The target was D,D-heptose 1,7-bisphosphate phosphatase from Gemmatimonadota.

Target sequence: MKRIPDAVFLDRDGTIMEDAHHIKSPKQVRLVPGAAAAVKKINDAKVPAIVITNQSGIARGIFTVDDYQAVRRQFESLLAAEGGGARIDASYYCPHHPSVAGPCSCRKPGTKMFEDAIRDFRLDPNKVAYVGDRWRDVAASKKIGGRGIMIESPMTTEEDRRLVREDGIETAASLADAVEMLFGLTEKDRAP

Starting minibinder sequence: MLSEKEKERLDKESEKVFFRLDLSGDYLIAKFGGEDSEDPRVREATRILREMIAAINKFQKML

All structures were computed, and every effect was inferred by comparing modelled interfaces rather than measured.

## Variant 1

In mutant D26N/A54R/Q60R, predicted target binding was greatly diminished. Binder D26, on the first helix, had formed salt bridges with target R107 and R136, while binder Q60, on the second, had hydrogen-bonded to target R60. Removing an acid and adding arginines plausibly suited this basic surface poorly, although the variant could not be placed reliably.

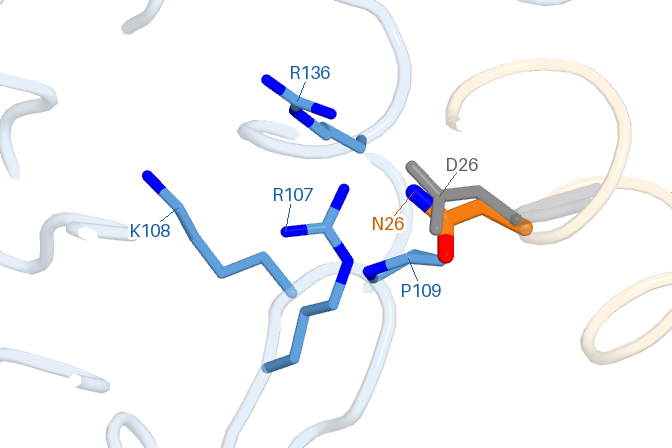
D26N overlaid on the parent pose near target R107 and R136, with the old side chain gray, the new one orange and target residues blue. Here and below, any dashes link polar atoms that lie close in one sampled model; the text goes by what most predictions agree on, which may be fewer bonds.

## Variant 2

Binding was evaluated for D26Y/K31L, which was predicted to hurt it severely, leaving no dependable binding mode. Neither new side chain could retain the earlier salt bridges, from binder D26 to the target arginines and from binder K31 to target D167. Tyrosine may also have been too bulky for position 26.

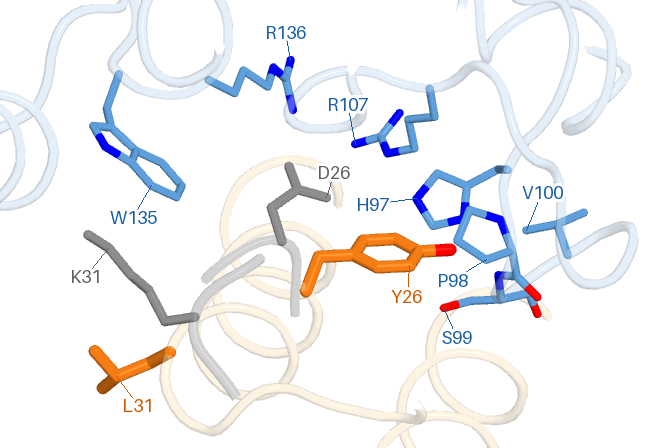
D26Y/K31L overlaid on the parent pose, with target H97, R107, W135 and R136.

## Variant 3

The F18Q/D22K variant lost much of its predicted affinity and could not be docked with confidence. Binder F18 had rested against target R60 and H97, while binder D22 had hydrogen-bonded to H97 and paired with R107 and R136. Lysine probably introduced repulsion there, with glutamine also giving up an aromatic surface.

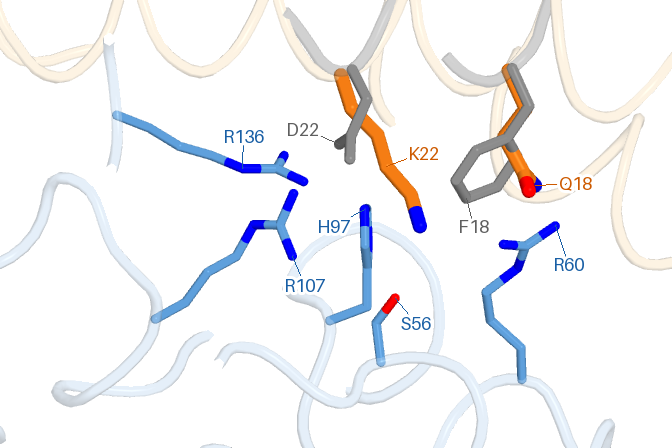
F18Q/D22K overlaid on the parent pose, with target R60, H97, R107 and R136.

## Variant 4

For mutant K12R/E15R, modelled binding was sharply diminished and the pose was uncertain. Both binder residues had lain against target H21, and E15 had also contacted H22 and formed a salt bridge with R60. Since K12R conserved charge, the reversal at position 15 was the likelier cause.

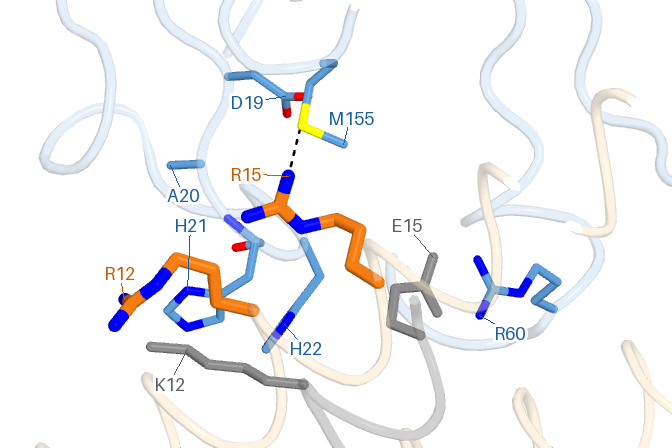
K12R/E15R, with target H21, H22 and R60.

## Variant 5

Binding was evaluated for I53M/N57D, which was predicted to help it. On the second helix, binder I53 had contacted target S99, whereas the flexible methionine reached H97. Binder D57 replaced the asparagine's hydrogen bond to target R60 with a salt bridge, though contact with V100 was lost, and binder R50 gained contact with target P98. Better charge pairing plausibly contributed, but the replacements were not separated. Both were carried forward in the new parent sequence.

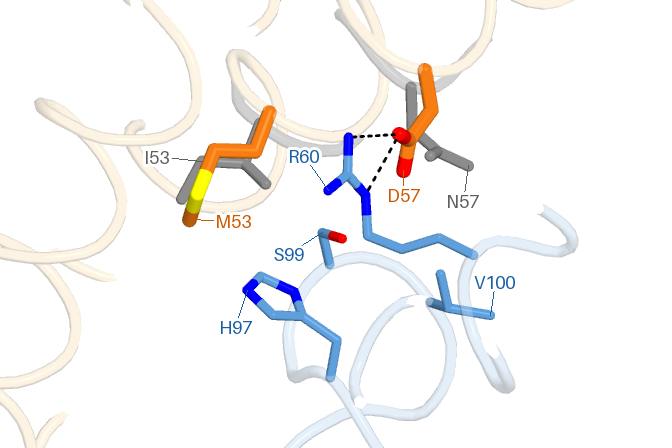
I53M/N57D, with target R60, H97, S99 and V100.

## Variant 6

The D22E/A30F variant suffered a large loss of predicted affinity, and no reliable complex emerged. Glutamate kept the charge of binder D22 but lengthened its reach toward target R107 and R136. Phenylalanine enlarged binder A30, which had lain against target P109 and W135. These contacts did not explain the loss, which could not be assigned to either replacement.

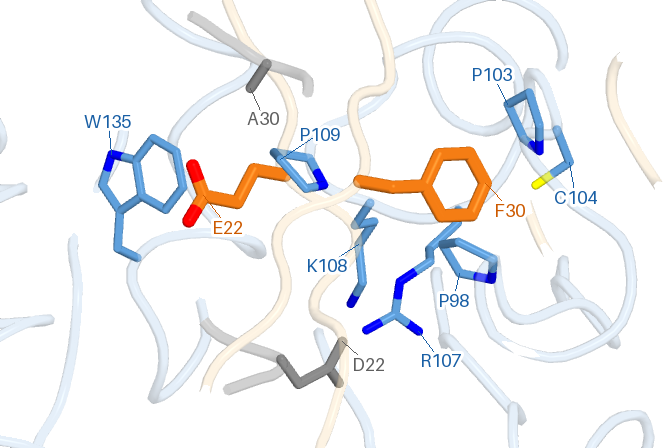
D22E/A30F overlaid on the parent pose, with target R107, P109 and W135.

## Variant 7

In mutant D26R/A30Q, expected binding was greatly diminished, with no trustworthy pose. Arginine put a long cationic side chain where binder D26 had paired with target R107 and R136, probably causing repulsion. Glutamine added a polar group beside the rings of target P109 and W135.

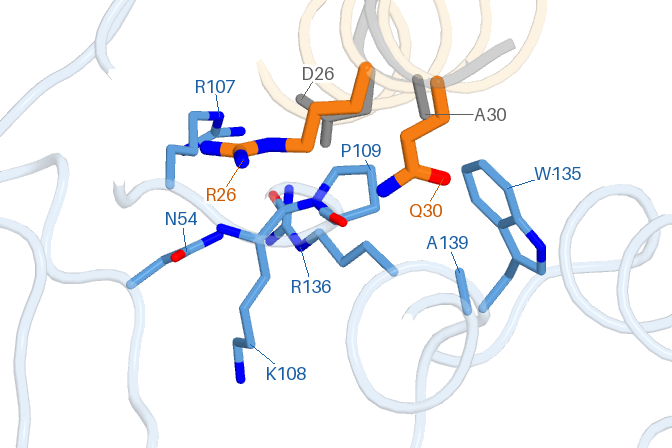
D26R/A30Q overlaid on the parent pose, with target R107, P109, W135 and R136.

## Variant 8

Binding was evaluated for E15P/F18W, which hurt it badly in the prediction and left the binder's placement unresolved. Proline removed the salt bridge from binder E15 to target R60 and, lacking a backbone amide hydrogen, may have distorted the first helix. Tryptophan enlarged the ring facing target R60 and H97.

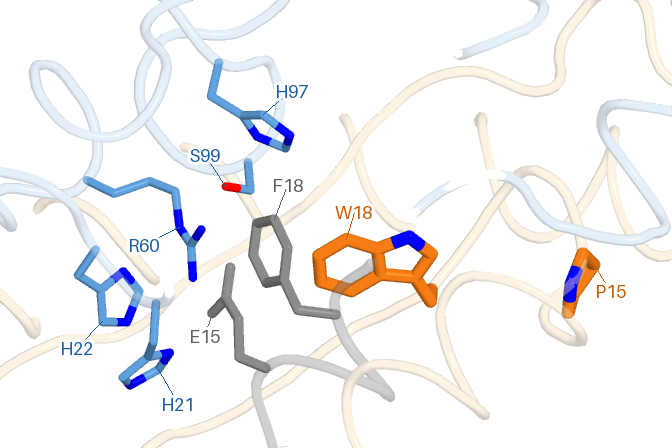
E15P/F18W overlaid on the parent pose, with target H21, H22, R60 and H97.

## Variant 9

The F19K/D26T/R50I variant roughly kept its predicted affinity. Binder F19 had contacted target R134, M155 and T157, of which lysine retained only M155. Binder T26 stayed against target P109 without the salt bridges, and binder I50 kept target P98 but lost S99. Target W135 exchanged binder Y27 for K31, while binder A30 lost its contacts with target P109 and K143.

The contacts did not explain this tolerance, but the acid at position 26 was evidently dispensable in this setting. The parent sequence was retained.

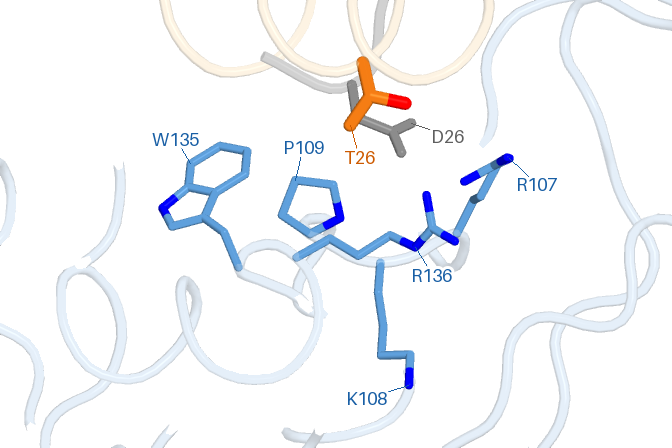
D26T, with target R107, P109 and R136.

## Variant 10

In mutant D22E/D57W, computed binding was diminished. Binder E22 preserved the hydrogen bond to target H97 and the salt bridges with R107 and R136. Binder W57 lay against target R60 and I62 but gave up the salt bridge. Although binder R50 and A54 gained contacts, D11 and K12 lost target H21, and E15 lost H22. Either the missing charge or a shift of the first helix could have been responsible.

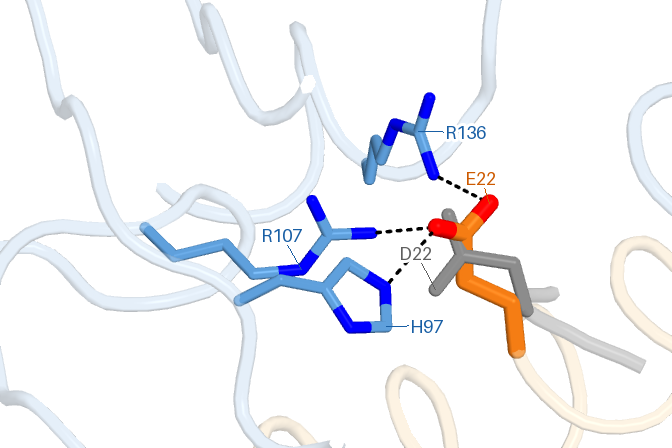
D22E, with target H97, R107 and R136.

## Variant 11

Binding was evaluated for K12G/F19L/A54L, which was predicted to hurt it. Binder G12 scarcely reached target H21, and L19 only grazed M155. New contacts from binder L54 to target S99 and from binder I29 to target P98 did not compensate. Because F19 had been replaced without penalty in variant 9, the helix-destabilizing glycine was a reasonable, though unproven, suspect.

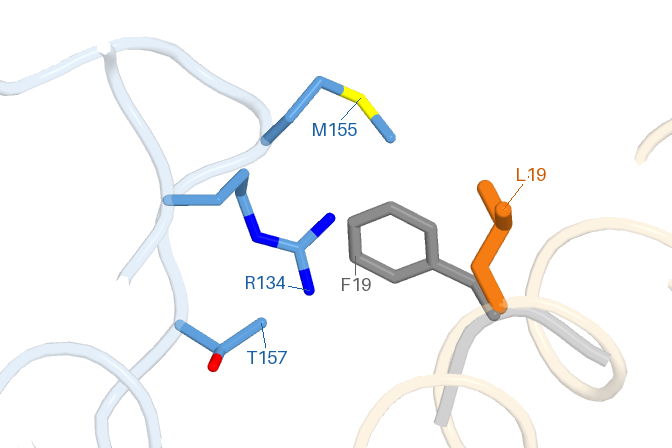
F19L, with target R134, M155 and T157.

## Variant 12

The F19W/D57Q variant lost predicted affinity. Despite its size, binder W19 left the phenylalanine's partners and merely brushed target S56, R60, R107 and R136. Binder Q57 hydrogen-bonded to target R60 and S99 but formed no salt bridge, and binder K12 lost target H21. As in variant 10, the result was consistent with a preference for an acid at position 57.

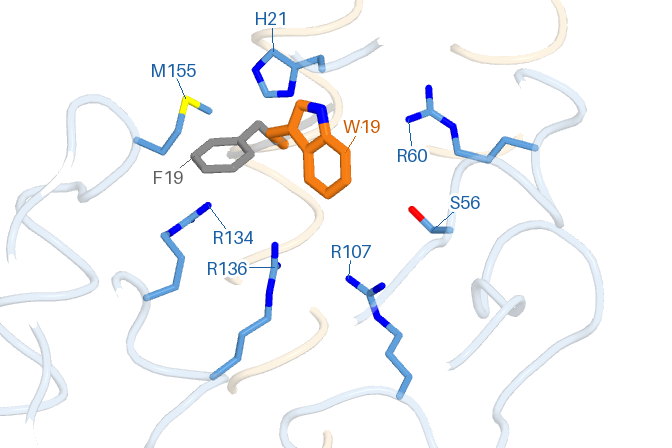
F19W, with target S56, R60, R107, R134, R136 and M155.

## Variant 13

For mutant F18W/Q60E, modelled binding was diminished. Binder W18 kept the contacts with target R60 and H97, and binder E60 turned a hydrogen bond with that arginine into a salt bridge. Only the contact between binder F19 and target T157 disappeared, so the decline was not readily explained. Target R60 already paired with binder E15 and D57, and another acid may have crowded like charges together.

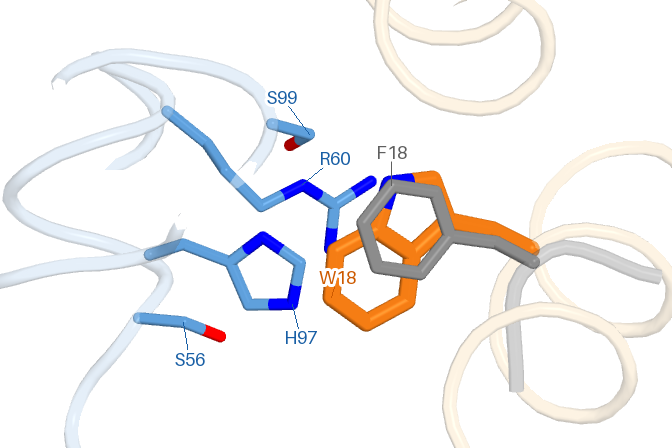
F18W, with target S56, R60, H97 and S99.

## Variant 14

Binding was evaluated for F19Q/I29A/A30F, which was predicted to help it greatly. Binder F30 kept the alanine's contacts with target P109 and W135 and its backbone hydrogen bond to K143, while extending against A139, A140 and K143. Binder L23 also gained target L163. By contrast, binder Q19 made only marginal contact, and A29 lost the isoleucine's faint contact with target P98.

Filling this largely nonpolar patch with an aromatic ring was the most plausible source of the gain. However, A30F had fared poorly alongside D22E in variant 6, so its benefit apparently depended on context. All three replacements entered the parent sequence.

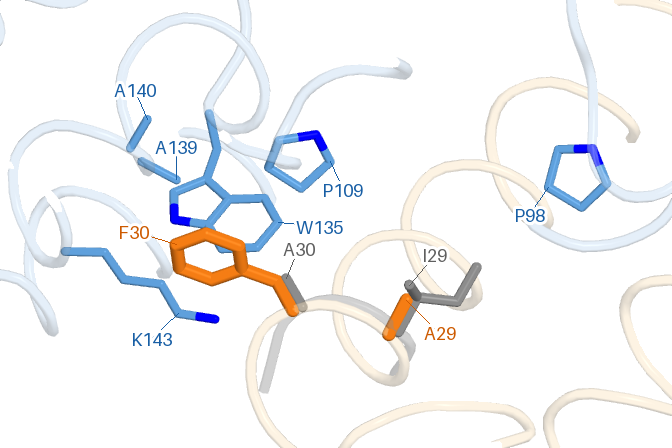
I29A/A30F, with target P98, P109, W135, A139, A140 and K143.

## Variant 15

The E15L/K31Y variant lost predicted affinity. Binder L15 kept target H21 but lost H22 and the salt bridge with R60. Binder Y31 lay against target W135 and hydrogen-bonded to D167 in place of the lysine's salt bridge. Binder K12 also lost target H21, and D57 lost a hydrogen bond to target S99. The added aromatic contact apparently did not repay the lost charge pairing.

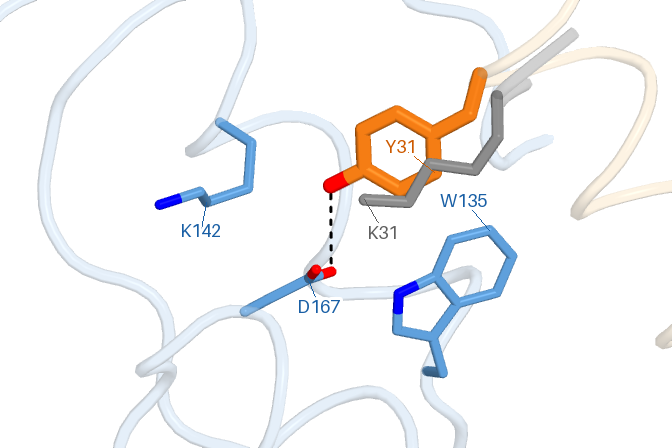
K31Y, with target W135, K142 and D167.

## Variant 16

In mutant D26F/A54L, predicted binding was severely diminished and no credible pose remained. Binder position 54 had only skimmed target S99, and leucine there had been compatible with a defined complex in variant 11. Suspicion therefore fell on F26, which placed a bulky, uncharged ring where aspartate had paired with target R107 and R136.

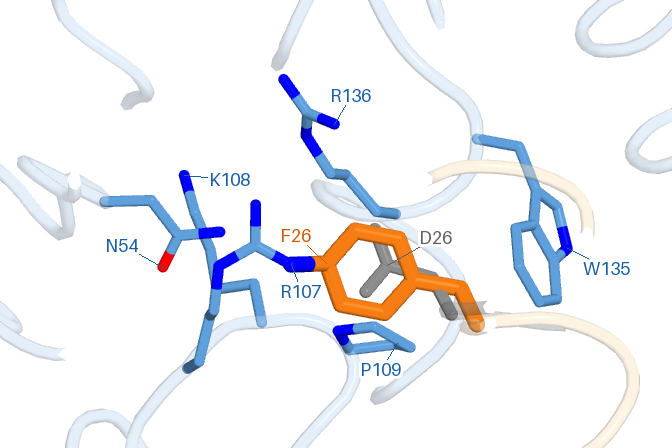
D26F, with target R107, P109 and R136.

## Variant 17

Binding was evaluated for D22Q/F30P, which was predicted to hurt it greatly, leaving the complex ill-defined. Glutamine removed the charge that binder D22 had presented to target R107 and R136. Proline removed the ring lying between target P109, W135 and K143, and may also have disturbed the binder's first helix.

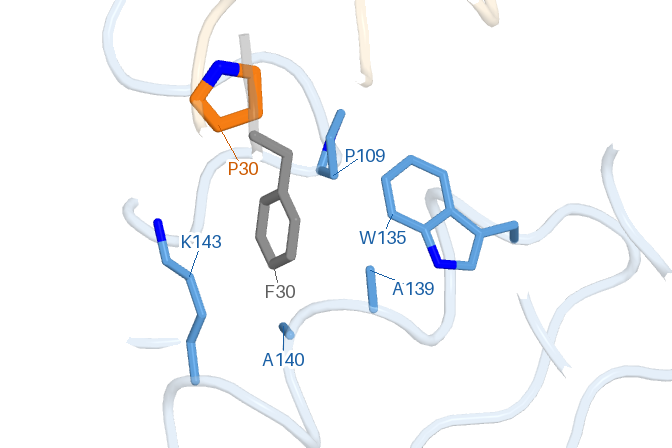
F30P, with target P109, W135, A139, A140 and K143.

## The final design and the target's preferences

The best design was variant 14, which carried F19Q/I29A/A30F/I53M/N57D. Its modelled interface was confidently placed, and its predicted binding far exceeded that of the starting sequence.

Final sequence: MLSEKEKERLDKESEKVFQRLDLSGDYLAFKFGGEDSEDPRVREATRILREMMAAIDKFQKML

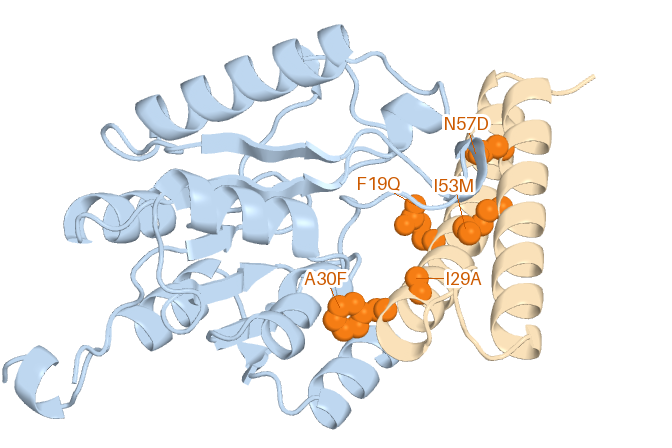
The final complex, with the target pale blue, the binder pale orange and side chains differing from the start as orange spheres.

The predictions favored acidic binder residues facing the target's arginines: D22 and D26 toward R107 and R136, and E15 and D57 toward R60. Every variant lacking an acid at position 22 lost its pose, whereas position 26 tolerated threonine in one combination. At the opposite charge, binder K31 paired with target D167.

They also favored nonpolar contact around these pairs, with binder F30 in the patch formed by target P109, W135, A139 and A140, binder L23 and Y27 against target W135 and L163, and binder F18 and M53 against target H97. Binder D11 and K12 engaged target H21, while position 19 needed no aromatic ring.

The predictions disfavored positive charge at binder positions 15, 22 and 26, bulky rings at 26, neutral replacements of D57, and proline or glycine within the first helix. Because replacements were always made together, these preferences remained inferences about individual positions.